User: The target is a DUF4440 domain-containing protein from Bacteroidota.

Target sequence: MMEYTDLSPSLQAAMEKAENIAIEQLQSLRDFNPFILCGESLDKIERIQSRETDEMFEMAEEIIGEMDDSETTVLTYPDTIMLNDGTFHAIVCQIYNVDEDFGYSFGQIYRIDAGKINFLNKRVFLGEVRNLLVF

Starting nanobody: EVQLVESGGGLVQAGGSLRLSCAASGFFVSSNTMGWYRQAPGKQRVVVASILKKGTAKYPDSVKGRFTISRDNAKNTVYLQMNSLKPEDTAVYYCAKHARPRPGAPFHWGQGTQVTVSS

Folding the sequences together gives this model.
């Protein structure tokens, strides 16, 4: 089972950048829409206009599959994760890189307690996914 | 209920051509990323072509310019046109419905069709 620390330092940094963007929106707007962090310096954001899960993944596949200027891309979306001790909100990051065999999905979990967002600083590996950058 | 049935393989001389077909059922090829893969004896299965939902095709350098993926949406069929064949193209060729890009989603594979290129 993969751990977050098994990712290279550059992939960890890319995921943290995507997570921080989502966290800022959660803190200011109490929500965030799916987005793709991309570009040569991970300085571009492509917004996904749909919250419907199947449509979101369809749009992400088409956007990322047509990219030619990104070696690393992070699809970031809100979800919920069921763990042994309950259901948690999550910032899900699916990270893709041209030198990897797979994409990798991690959820950074948080809770909402009495209207307050409590970030738990815990990432749960959600599985390998098809690497959308290469094929 | 997803089924993929490859056909069109066979024995061909180097420099020759073959066209593989992949008849799909249980889903629409027009709504999915589809691919062709090959597995040579003793080697891993590797991609040789993919076609995105919008119709964009991608190829590794080893076959680029020689292989063409296409589809016929009315027949729900994906094709691989292979030209200028070389002995190193000898493999079992598989059609695939690519997994949706979410954890746990499966690829779907056909049974494969043998292509043998003699020198």
């Amino acid at each position: 089972m993969m751990e977050y620390t098994d990712l290279s330092p550059s992939l960890q940094a890319a995921m943290e950048k995507a997570e921080n963007i989502a966290i800022e929106q959660l803190q200011s707007l109490r929500d965030f829409n799916p987005f793709i962090l991309c570009g040569e310096s991970l300085d571009k954001i492509e917004r996904i206009q749909s919250r419907e899960t199947d449509e979101m993944f369809e749009m992400a596949e088409e956007i990322i599959g047509e990219m030619d200027d990104s070696e690393t891309t992070v699809l970031t979306y809100p979800d919920t994760i069921m763990l042994n001790d309950g259901t948690f909100h999550a910032i899900v990051c699916q990270i893709y890189n041209v030198d990897e065999d797979f994409g990798y999905s991690f959820g950074q979990i948080y809770r909402i307690d009495a209207g307050k967002i409590n970030f738990l600083n815990k990432r749960v590996f959600l599985g390998e996914v098809r690497n959308l950058l290469v094929f | 209920e997803v089924q993929l049935v490859e056909s069109g393989g066979g024995l061909v001389q180097a420099g020759g051509s073959l066209r593989l077909s992949c008849a799909a059922s249980g889903f629409f090829v027009s709504s999915n990323t589809m691919g062709w893969y090959r597995q040579a004896p003793g080697k891993q299965r590797v991609v040789v072509a993919s076609i995105l939902k919008k119709g964009t095709a991608k190829y590794p350098d080893s076959v680029k310019g020689r292989f063409t993926i296409s589809r016929d949406n009315a027949k729900n069929t994906v094709y691989l046109q292979m030209n200028s064949l070389k002995p190193e193209d000898t493999a079992v060729y598989y059609c695939a419905k690519h997994a949706r890009p979410r954890p746990g989603a499966p690829f779907h594979w056909g049974q494969g069709t043998q292509v043998t290129v003699s020198s």

All structures and effects on binding here are computed rather than measured.

Binder R102, in CDR3, forms a salt bridge with target D54 and rests against F57. Following R102S, how does binding compare with the start?

Model: It is predicted to bind worse, so the start remains the parent. No reliable pose emerges, but serine is probably too short to cover target F57, and it has no charge to pair with D54.

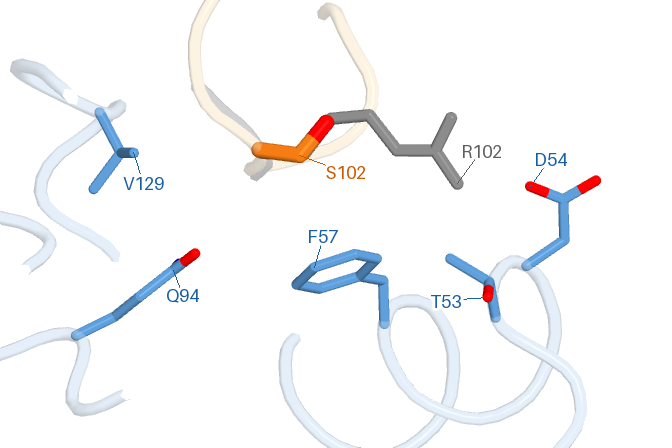
R102S near target D54 and F57, with the old side chain gray, the new one orange and target residues blue. Throughout, dashed lines are the polar contacts of just the one model drawn; the discussion ignores those that don't recur across predictions.

User: Binder T33, in CDR1, hydrogen-bonds to target E61. In CDR3, P101 touches target F57 and L132, and its backbone bonds to Q94. Would you keep or drop T33H with P101M?

Model: Drop it; predicted binding suffers badly. Its placement is uncertain. Either larger side chain might crowd the interface.

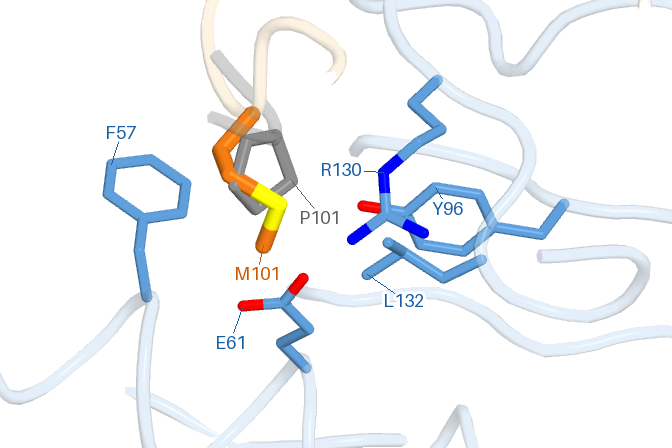
P101M beside target F57, E61 and L132.

User: Binder K58, in CDR2, hydrogen-bonds to the target's G65 backbone and lies against G65 and F135. Is K58V a tighter or looser binder than the parent?

Model: Much looser, by prediction. Its contacts are unresolved, but valine's side chain cannot donate that hydrogen bond and probably lacks lysine's reach.

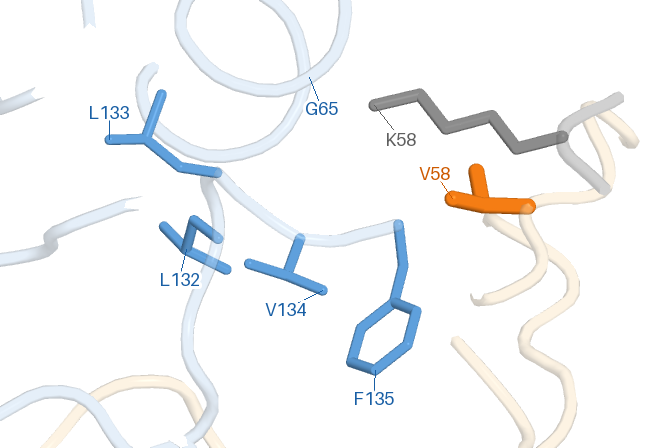
K58V near target G65 and F135.

User: Binder T33 bonds to target E61, Y59 in CDR2 grazes target F135, and the backbone of A99 in CDR3 bonds to target R130. Would swapping in T33L, Y59E and A99Y be an upgrade?

Model: No, a large predicted downgrade, with no dependable pose. Losing threonine's hydroxyl may hurt, though the added charge or bulk could too.

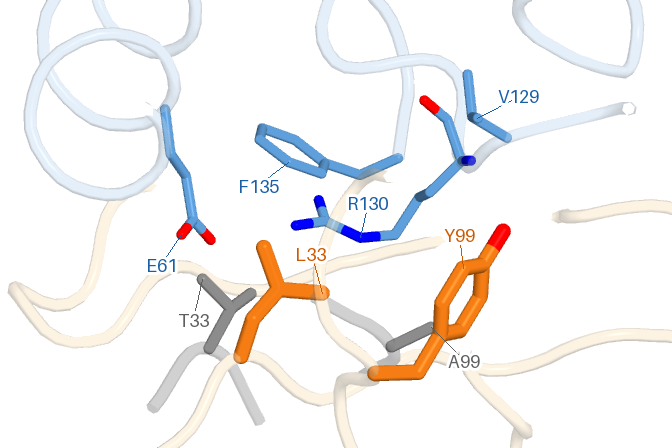
T33L and A99Y beside target E61 and R130.

User: In CDR2, K53 forms a salt bridge with target E58, and T56 hydrogen-bonds to target E66. What would happen with K53R and T56Y?

Model: Binding would likely improve, and this mutant becomes the parent. R53 pairs with both target E58 and E62, Y56 leans on E66, and binder R100 gains a salt bridge to E58. Arginine's broad charged group plausibly suits this acidic helix, though neither change is tested alone.

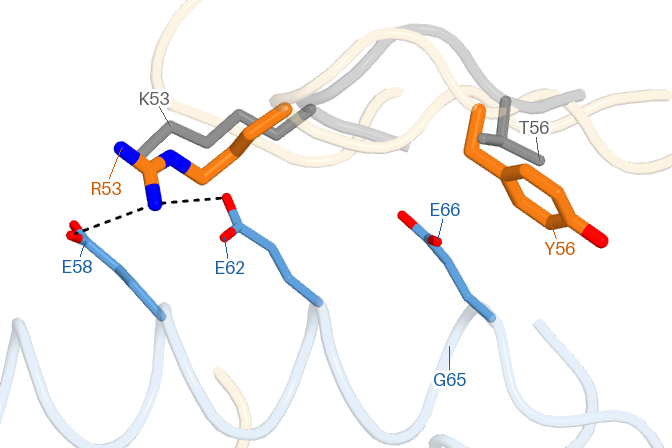
K53R and T56Y with target E58, E62 and E66.

User: Binder L52, in CDR2, touches target G65. Following L52W, how does binding compare with the parent?

Model: It is predicted to bind better, so W52 carries forward. The tryptophan contacts target E61, G65, L132 and F135. Glycine's lack of a side chain probably leaves room for a large ring to span the helix and the terminal loop.

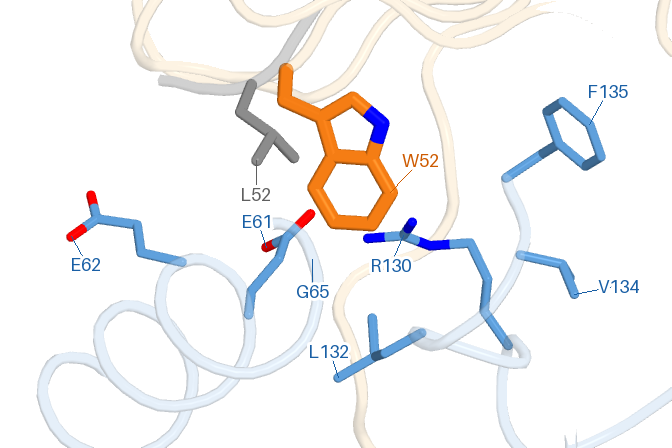
L52W among target E61, G65, L132 and F135.

User: Binder Y56 now sits against target G65. K58 bonds to that glycine's backbone and touches target F135, which Y59 skims. Keep or drop Y56I, K58R and Y59W together?

Model: Drop them; computed binding falls sharply. Without a trustworthy pose, the contacts cannot say which change is responsible.

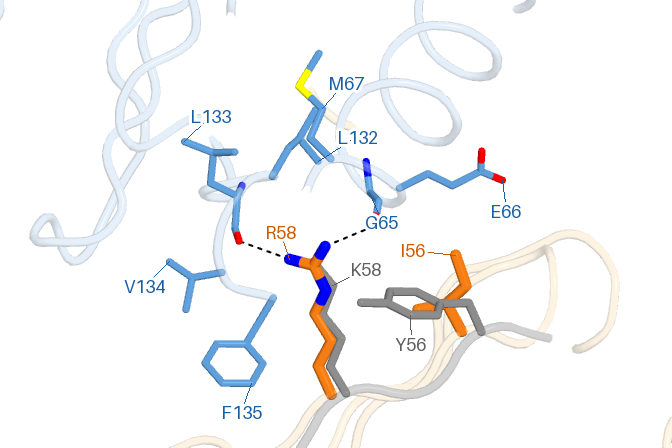
K58R and Y56I near target G65, E66 and F135.

User: Binder T33 still hydrogen-bonds to target E61. Is T33S tighter or looser than the parent?

Model: Far looser in the prediction. S33 only brushes target E61 and R130. Binder A99 also loses its backbone bond to R130, and R100 its bridge to target E58. Serine retains a hydroxyl, so threonine's methyl may be what holds that group in position.

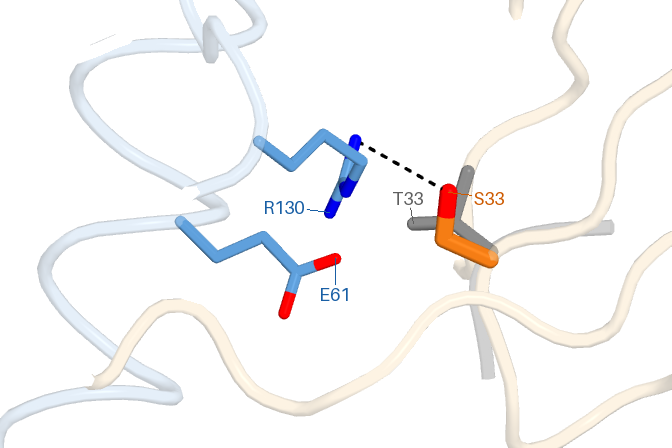
T33S with target E61 and R130.

User: Binder R102 pairs with target D54 and covers F57. Would swapping in R102Y be an upgrade?

Model: No, a steep downgrade is expected. Tyrosine keeps the F57 contact but loses the salt bridge. Binder W52 and K58 gain hydrogen bonds to the target backbone, while W52 leaves target L132. Together with R102S, this suggests the positive charge matters.

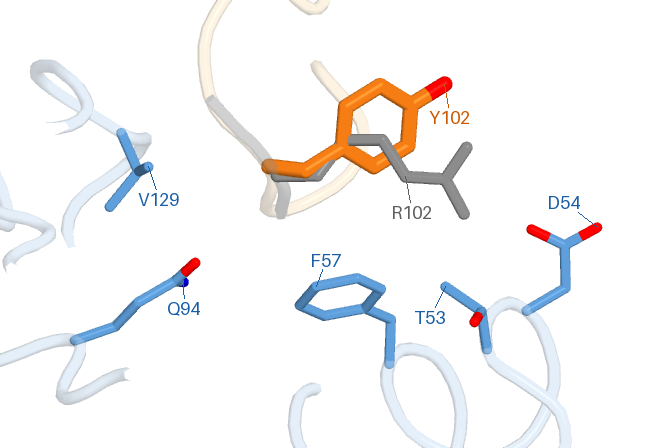
R102Y beside target D54 and F57.

User: Binder P101 nestles against target F57 and L132, with a backbone bond to Q94. What would happen with P101M alone?

Model: Binding is predicted to weaken greatly. Methionine retains those contacts and adds target E61, with further gains nearby. However, binder A99 and F107 lose their hold on target R130, and R100 its bridge to target E58. Proline's rigid ring probably shapes CDR3 so that its neighbours can engage.

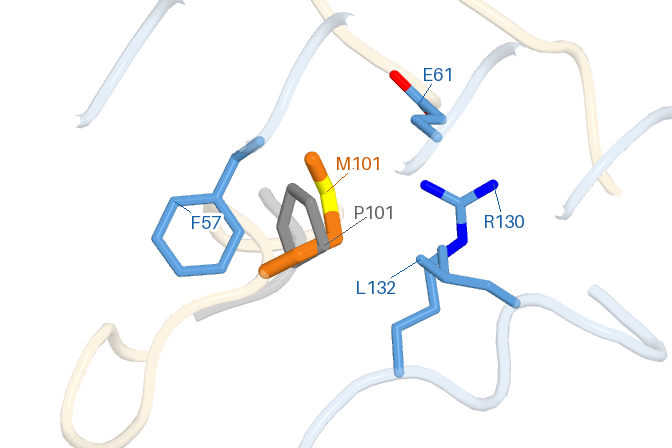
P101M among target F57, E61, R130 and L132.

User: Binder S50, in CDR2, touches target F135, R53 pairs with target E58 and E62, and R102 meets target D54 and F57. Following S50T, R53T and R102L, how does binding compare?

Model: It is modelled as far worse than the parent's. Binder T50 hardly reaches F135, binder T53 makes only a hydrogen bond to E62, and L102 keeps F57 without D54. The lost salt bridges are a likely cause, though each change's share is unknown.

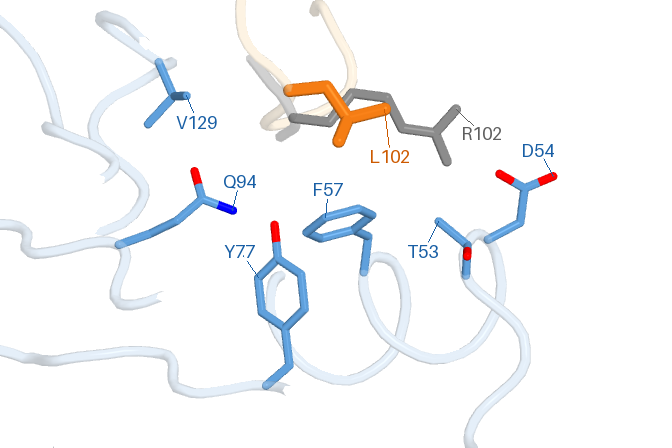
R102L near target D54, F57 and Y77.

User: Binder S50 rests on target F135, while P101 meets target F57, L132 and Q94. Would you keep or drop S50N with P101T?

Model: Drop it; expected binding suffers heavily. No clear binding arrangement emerges. Losing proline may again disturb the loop, but S50N could also contribute.

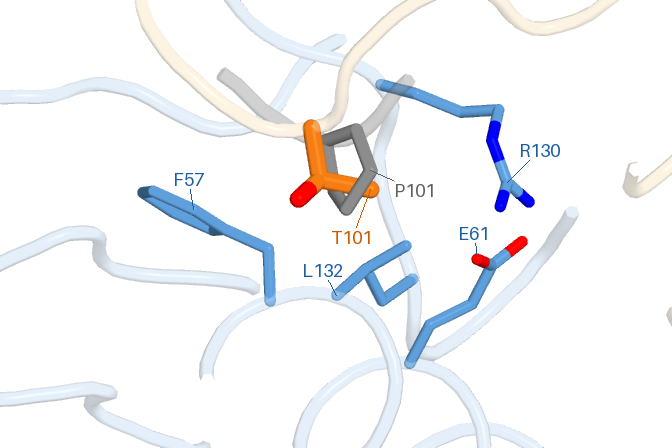
P101T beside target F57 and L132.

User: Binder Y59 grazes target F135, H98 in CDR3 lies against target R130, and P101 contacts target F57, L132 and Q94. Is the mutant with Y59F, H98W and P101L tighter or looser?

Model: Much looser, as computed. F59 still grazes F135, W98 touches R130 and F135, and L101 trades L132 for target E61. Binder R53 loses its bridge to target E62, and the bonds from binder A99 and R100 vanish, as with P101M. That resemblance suggests, without proving, that replacing proline is costly here too.

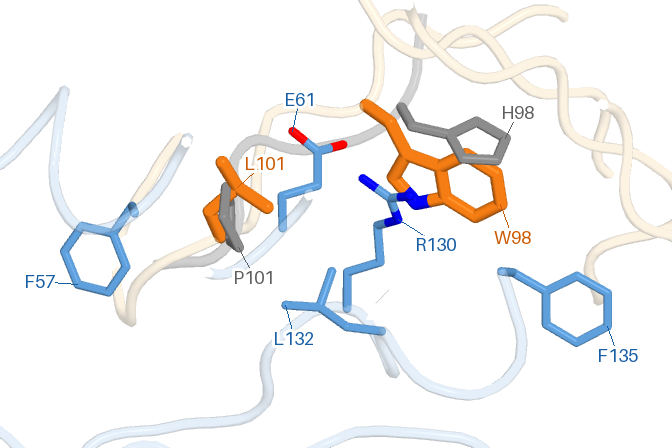
P101L and H98W with target F57, E61, R130 and F135.

User: In CDR2, K54 touches target E62 and Y56 touches target G65; binder H98 rests on target R130. Would K54S, Y56K and H98L be an upgrade?

Model: Yes, a predicted upgrade, and the new parent. S54 hydrogen-bonds to target E66, K56 forms salt bridges with target E66 and D68, and L98 stays against R130. Binder T33 and P101 gain contacts with target R130 and E61, respectively. A lysine may meet the acidic surface better from position 56 than from 54, but the gain belongs to the set.

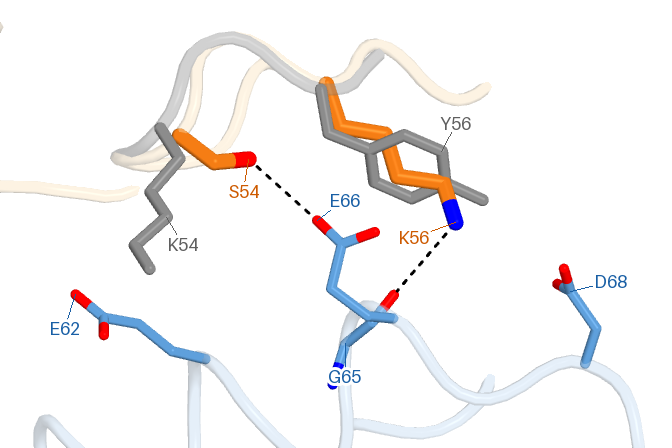
Y56K and K54S near target E62, E66 and D68.

User: Binder K56 pairs with target E66 and D68, and P103 in CDR3 lies on target L126 and V129. What would happen with K56T and P103R?

Model: Predicted binding drops severely, so the parent stays. The pose is uncertain. Threonine cannot make those salt bridges, and arginine may suit the hydrophobic strand residues poorly or alter the loop's shape.

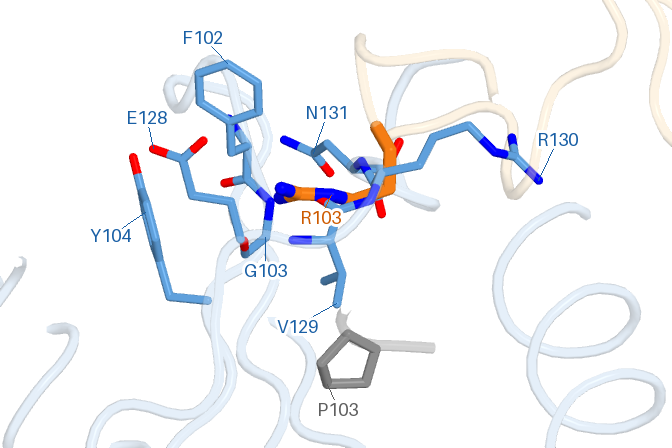
P103R, laid onto the parent's pose, near target E128, V129 and R130.

User: Which design is best overall?

Model: The one carrying L52W, K53R, K54S, T56K and H98L relative to the start. It is predicted to bind far better than the start, with a confidently modelled interface.

Final sequence: EVQLVESGGGLVQAGGSLRLSCAASGFFVSSNTMGWYRQAPGKQRVVVASIWRSGKAKYPDSVKGRFTISRDNAKNTVYLQMNSLKPEDTAVYYCAKLARPRPGAPFHWGQGTQVTVSS

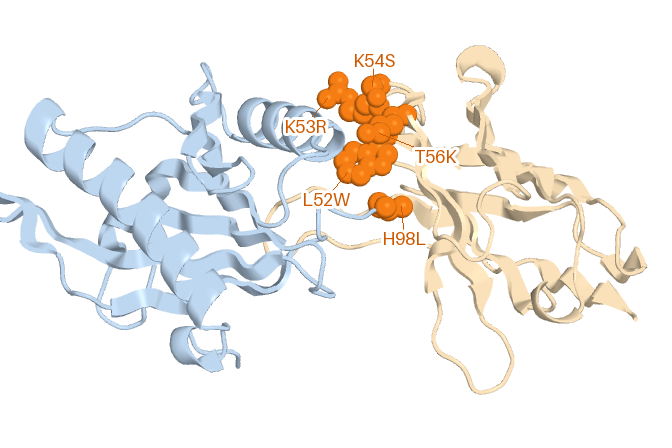
The whole final complex, with the target pale blue, the binder pale orange and side chains that differ from the start as orange spheres.

User: What does this target want from a binder?

Model: The predictions favor positive side chains along its acidic helix and adjoining loop: binder R102 at target D54, R53 at E58 and E62, and K56 at E66 and D68. Binder T33, S54 and K58 add hydrogen bonds to target E61, E66 and the G65 backbone, respectively.

They also favor a large aromatic at binder position 52, reaching target L132 and F135, and proline at 101, against target F57. Binder P103 covers target L126 and V129, while L98, F107 and the A99 backbone engage target R130.

The predictions argue against removing the binder's charge at 102, shortening K58, or replacing P101 or T33, even when the substitute adds contacts or looks conservative.